The surface this binder covers is a mostly helical patch on a VapC family toxin, part of a type II toxin-antitoxin system from Chloroflexota. It has a hydrophobic middle and a polar, charged rim.

Target: MSINWSKSVIKDKSIFVLDSYALLAFLENETGSQRVHELLDLAKIGKIQVSMSIVNLGEVLYITERERGLPITQKVLALIEELPITIEEATRDLVFGAAHIKARHAVSYADAFAAAQSILQKAILITGDTEFKSIEKEITIEWI

Starting binder, 69 residues: DDDEEEKLEEIFIPLLIRLIRMKKKVEENDEENEEEKEELAKLYISVVQLMAIIIFEIDDRRRRRRRRR

Here is the predicted structure of the unmutated complex.
Amino acid sequence: MSINWSKSVIKDKSIFVLDSYALLAFLENETGSQRVHELLDLAKIGKIQVSMSIVNLGEVLYITERERGLPITQKVLALIEELPITIEEATRDLVFGAAHIKARHAVSYADAFAAAQSILQKAILITGDTEFKSIEKEITIEWI
Amino acid sequence: DDDEEEKLEEIFIPLLIRLIRMKKKVEENDEENEEEKEELAKLYISVVQLMAIIIFEIDDRRRRRRRRR
């Protein structure tokens, strides 16, 4: 079995992290939706990885439930599960990273999880939420 | 508008069936044609988005009717 061909010959695929802003923009076809769509197309065929912290998924769910009720939210969750998004669990490393960010920057705790996730995965954060401007020097952001 | 809402609801089941069919075809055709794989993926993602848009549009229309009573 040739171990060396996997990473040394083939370039590591890029990882993109979505926050709740990005996923909602796609689901509602708002500004930035086209770029999220393009990333999901690539993730579906395995060219890149699109990830989202489970905390940010929870944020999408509570926003949707607050605005539209639980039955709609259950349908939306089923659709999200058909998308090629890796939902990342809240590990100790992620929680500690998010706490470290929250302690130093005026961002919501949920935003701190999106930022911490992008740092852990060396990923590009996809967002249009201007709160992330305060941490732009620590993470790579693609604004939508 | 009730007529537009009913038309949107009538589209939902065929879209779900189309989504299931496309999911199966992508799984069966993964080794043969890169261009076809890419086009099927784009269509799949588009159908999921369209289903979300329809769900939200129906809900928006229902909420506007309730507020006018």

The target's F26, L27, L40, I72, V76, L79, L83 and P84 form the middle, bordered by S33, H37, D41, K44, R68 and E82. The binder lays its second helix across them. All structures and effects here come from comparing computed predictions, with nothing measured. Edits always name binder residues, and the baseline is the best design so far, initially the starting sequence.

The first mutant combines E10K and R63Q. E10 has no steady target contact, while R63 rests on the target's R68 and hydrogen-bonds to its backbone. Predicted binding is unchanged, and the baseline stays. K10 also stays clear of the target, and Q63 bonds to the backbone of its E67, perhaps an even trade.

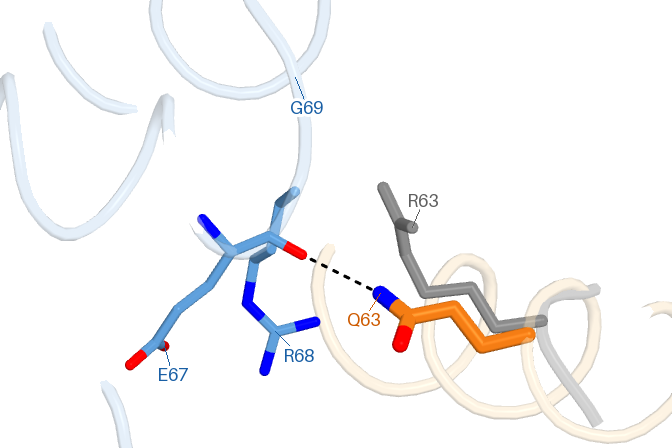
R63Q near the target's E67, R68 and G69, with the old side chain gray, the new one orange and target residues blue. Each close-up shows one of several predicted models, with close polar atoms joined by dashes; a bond that most other predictions lack is treated as absent in the text.

Next come V48I, Q49K, F56Q and R63N. V48 touches the target's L79 and L83, Q49 hydrogen-bonds to its S33 and F26 backbone, F56 nestles among its L27, E28, R68, I72 and V76, and R63 holds R68. The set is predicted to be tolerated, without displacing the baseline. I48 additionally reaches the target's E82, K49 bonds to N29 and S33, Q56 bonds to L27 and R68, and N63 grazes E67. New polar contacts may offset the lost aromatic packing.

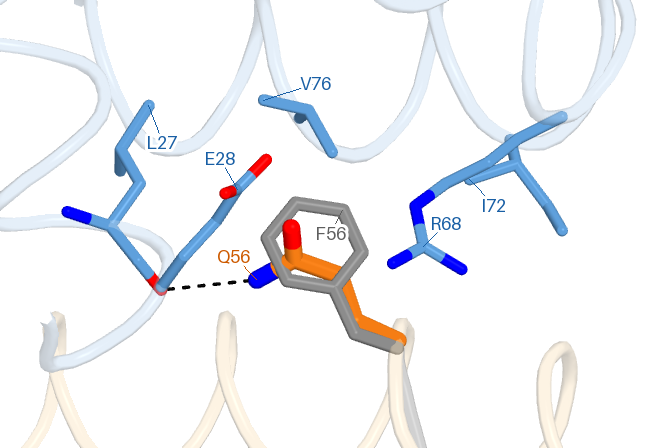
F56Q among the target's L27, E28, R68, I72 and V76.

E38S is then paired with R63Q. E38 leans on the target's I45, and R63 on its R68. The mutant ranks level with the baseline and is set aside. S38 only brushes the target's I45, and Q63 again finds the E67 backbone, suggesting that neither original contact matters much.

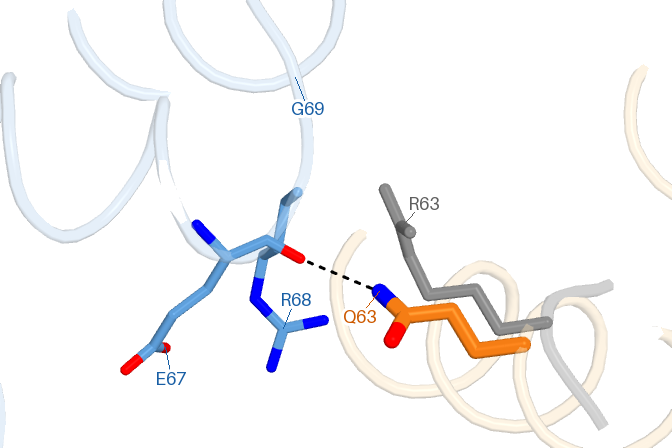
R63Q beside the target's E67, R68 and G69.

The fourth mutant carries I45M, M51L, D59E and D60S. The binder's I45 sits among the target's F26, H37, L40 and P84, M51 touches L79, and both aspartates form salt bridges with R68. It ranks far worse. M45 loses the target's F26 and reaches D41, L51 keeps L79, and both bridges vanish. Poorer hydrophobic fit and lost charge pairing could each contribute.

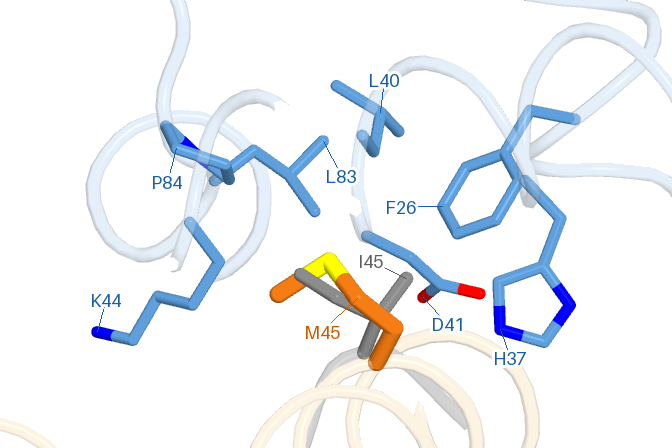
I45M with the target's F26, H37, L40, D41, K44, L83 and P84.

K37E, Y44K, Q49N and F56Q follow. K37 grazes the target's I45, Y44 lies against its K44 and hydrogen-bonds to E82, Q49 engages F26 and S33, and F56 covers the patch around L27. The calculation strongly disfavors this mutant. No reliable bound arrangement emerges, so contacts cannot explain the result. F56Q was tolerated earlier, which casts suspicion on the other edits or the combination.

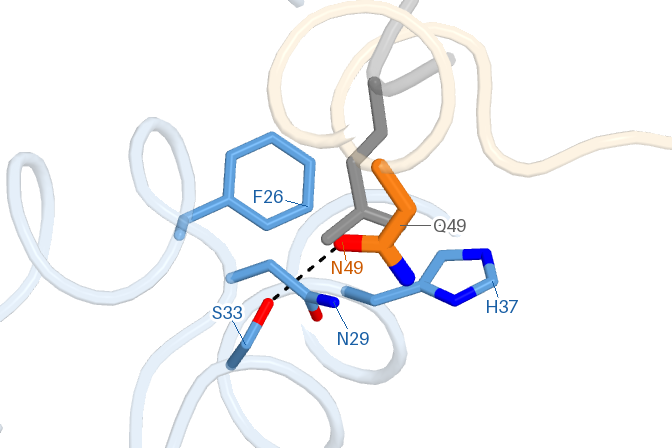
Q49N and the target's F26, N29, S33 and H37.

With L19H and D60E, the binder changes a leucine that skims the target's E82 and an aspartate paired with its R68. The predicted effect is neutral, so the baseline stands. H19 hydrogen-bonds to the target's E82, while E60 makes no lasting contact. Either the bridge from position 60 is dispensable or the new bond compensates.

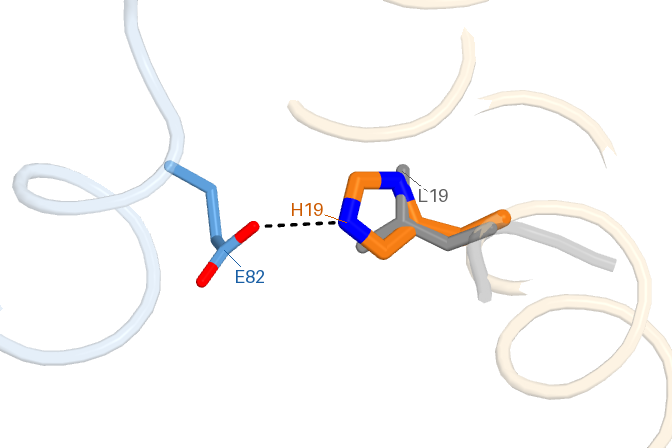
L19H next to the target's E82.

Another mutant brings together K42L, Y44P, F56M and D59A. K42 touches the target's D41, Y44 its K44 and E82, F56 the L27 patch, and D59 both R68 and I72. Predicted binding is reduced. L42 moves to the target's K44, P44 loses E82, M56 loses I72, and A59 cannot form a salt bridge. Proline lacks a backbone amide hydrogen and may also distort the helix.

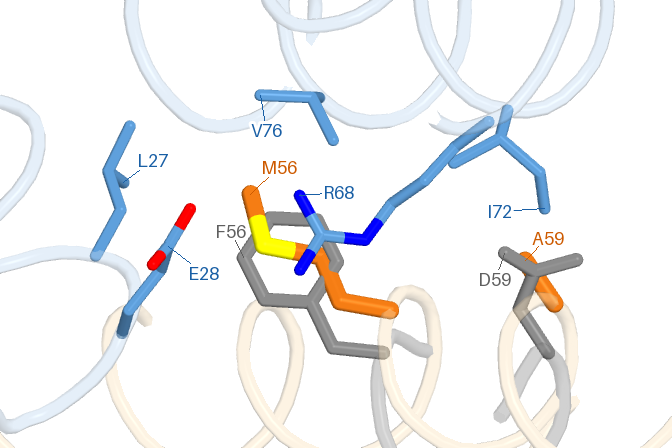
F56M and D59A against the target's L27, E28, R68, I72 and V76.

K23D, A41D, I45N and Q49E are tried together. K23 forms a salt bridge with the target's E82, A41 touches its K44, the binder's I45 fills the hollow beside F26, and Q49 bonds to F26 and S33. They are predicted to be very damaging, and the binder's placement becomes uncertain. Plausibly, the added acids are repelled by the target's E82 and D41, while asparagine suits a greasy hollow poorly.

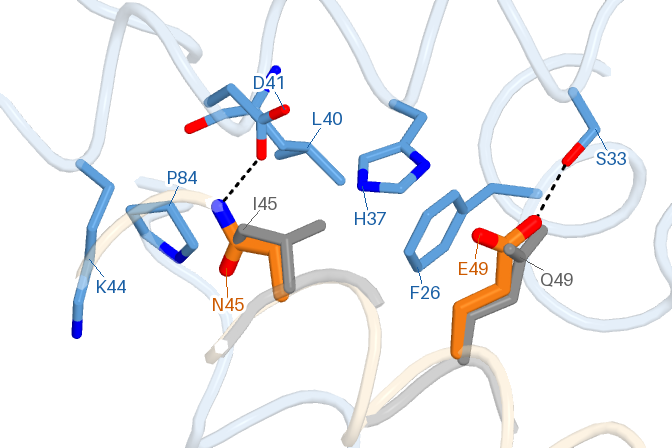
I45N and Q49E with the target's F26, S33, H37, L40, D41, K44 and P84.

The ninth mutant has E38V, Y44K, Q49Y and A52W. The original residues touch, respectively, the target's I45, its K44 and E82, its F26 and S33, and its L27. The predicted effect is strongly negative. Without a dependable model of the complex, one can only suspect that the large new rings crowd the interface or that Y44 is missed.

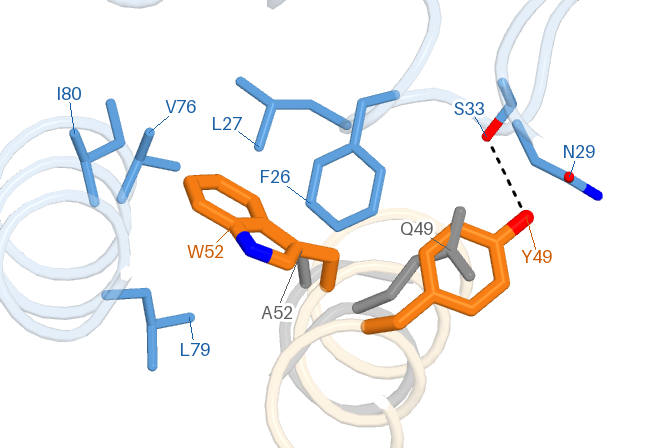
Q49Y and A52W near the target's F26, L27, N29, S33, V76, L79 and I80.

Now consider A41K, K42R, I45V and A52I. A41 touches the target's K44, K42 its D41, the binder's I45 the F26 hollow, and A52 the target's L27. This mutant ranks better, and all four edits enter the baseline. K41 and R42 both lean on the target's I45, V45 retains the hollow, and I52 spans L27 and L79. The binder's Q49 also gains a hydrogen bond to the target's H37. Fuller hydrophobic packing is a likely reason, though no edit is isolated.

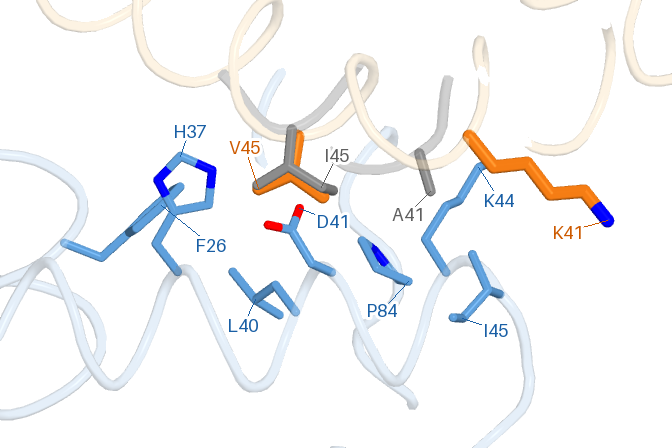
I45V and A41K with the target's F26, H37, L40, D41, K44, I45 and P84.

On this baseline come I11K, Y44L, S46A and Q49H. I11 has no steady target contact, Y44 meets the target's K44 and E82, S46 bonds to H37, and Q49 to F26, S33 and H37. The calculation disfavors the set. K11 and L44 make no stable contact, A46 grazes the target's H37, and H49 keeps only F26. The binder's K23 also loses its salt bridge, so a thinner polar network may be responsible.

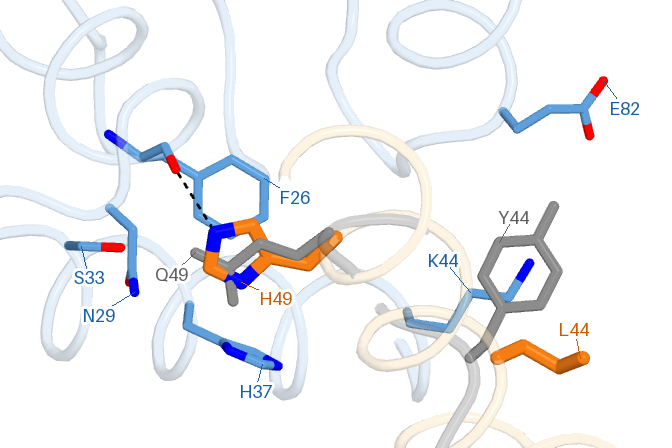
Q49H and Y44L with the target's F26, N29, S33, H37, K44 and E82.

Y44H and F56Q replace the aromatic residues lying against the target's K44 and E82 and its L27 patch, respectively. The pair ranks worse. H44 retains the bond to the target's E82 backbone but not its side chain, and the binder's K23 lets go of E82 too. Q56 gives up the target's I72 and V76. Since F56Q was once tolerated, the weaker hold on E82 is suspect, although the accompanying residues differ.

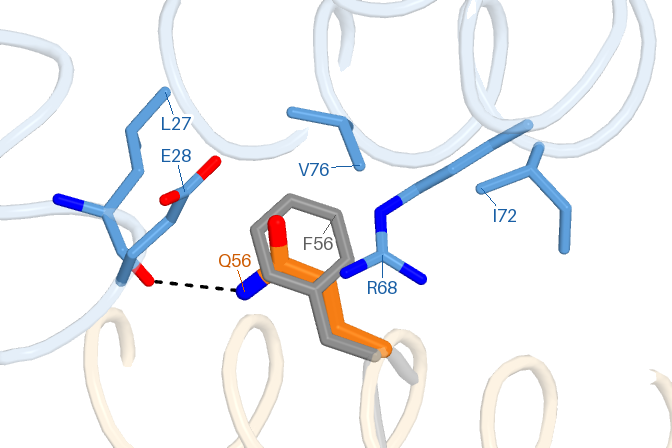
F56Q facing the target's L27, E28, R68, I72 and V76.

Q49E and D60S alter the binder's hydrogen bonds to the target's F26, S33 and H37 and one salt bridge to R68. Predicted binding is sharply reduced. The binder shifts, and E49, still bonded to the target's H37, lies near the like-charged D41. S60 keeps a hydrogen bond to R68. Glutamate cannot donate a hydrogen bond to a backbone carbonyl as glutamine can, making it the likelier culprit, though D60S appeared in an earlier large drop too.

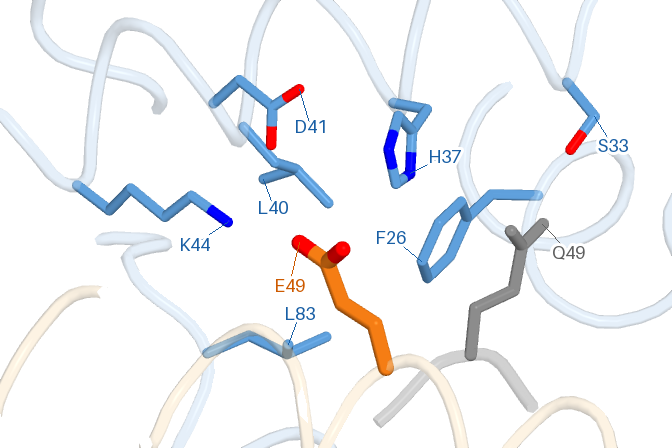
Q49E among the target's F26, S33, H37, L40, D41, K44 and L83.

The next set is K23N, V48D, Q49K and R63Y. K23 pairs with the target's E82, V48 rests on L79 and L83, Q49 bonds around F26, and R63 holds R68. The predicted effect is heavily negative. N23 and Y63 lose contact, K49 bonds to the target's N29 and S33, and D48 leaves L79 and sits near E82. Q49K was tolerated before, so an acid amid leucines, beside another acid, looks the more probable cause.

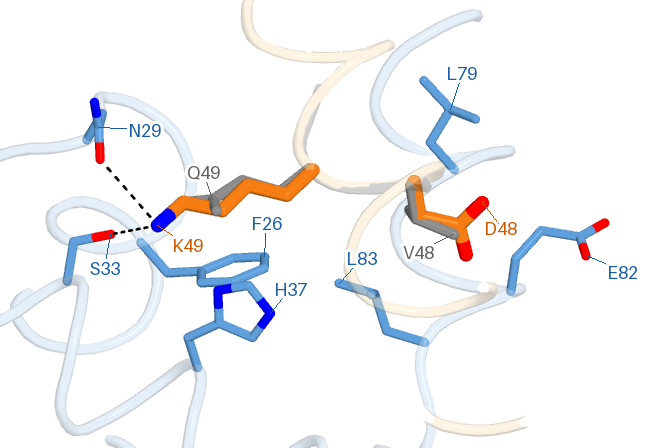
Q49K and V48D with the target's F26, N29, S33, H37, L79, E82 and L83.

K23R, R42K, I52Q and D60N change residues that touch, in order, the target's E82, its I45, its L27 and L79, and its R68. The mutant is predicted to be damaging. R23 preserves the salt bridge, K42 makes only glancing contact, and N60 hydrogen-bonds without charge pairing. Q52 puts a polar amide against the target's L27, V76 and L79, which may cost more than the added contact returns.

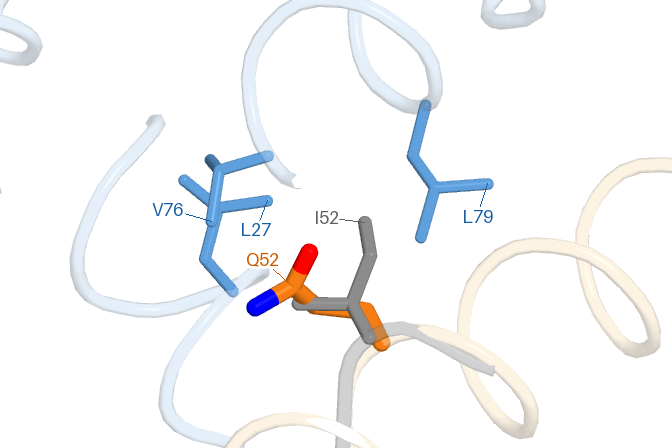
I52Q against the target's L27, V76 and L79.

S46A and M51L replace a serine bonded to the target's H37 and a methionine resting on its L79. The pair is predicted to be advantageous and joins the baseline. A46 merely brushes H37, L51 still lies on L79, and the binder's Y44 loses its bond to the target's E82 backbone, so contacts do not explain the gain. Alanine's preference for helices may help. Both edits appeared earlier in poorer mutants, a reminder not to judge an edit by its companions.

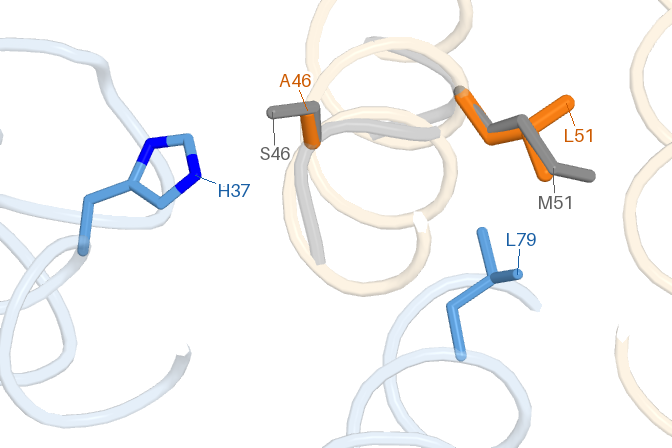
M51L and S46A beside the target's H37 and L79.

The best design overall carries A41K, K42R, I45V, S46A, M51L and A52I. It ranks far better than the start, with a confidently predicted interface.

Its sequence: DDDEEEKLEEIFIPLLIRLIRMKKKVEENDEENEEEKEELKRLYVAVVQLLIIIIFEIDDRRRRRRRRR

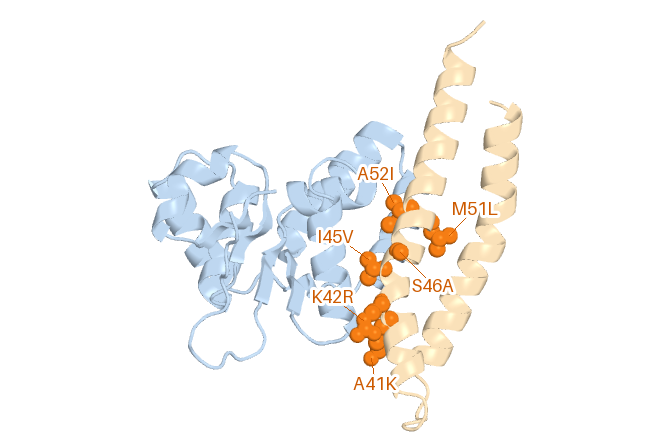
The final complex, with the target pale blue, the binder pale orange and side chains differing from the start as orange spheres.

The predictions favor a helix with modestly sized hydrophobic side chains along the target's middle: V45 in the F26 hollow, and V48, L51 and I52 around L79. They favor Y44 and a positive residue at 23 holding the target's E82, and every mutant replacing that tyrosine ranks worse, though it is never changed alone. Position 49 suits a hydrogen-bond donor such as glutamine, with lysine tolerated in one setting. Long basic side chains fit at 41 and 42. F56, D59 and D60 hold the region around the target's R68, although 56, 60 and 63 show some latitude. As inferences from combined edits, the calculations argue against acids at 48 or 49, polar residues at 45 or 52, large rings at 49 and 52 together, and proline within the binding helix.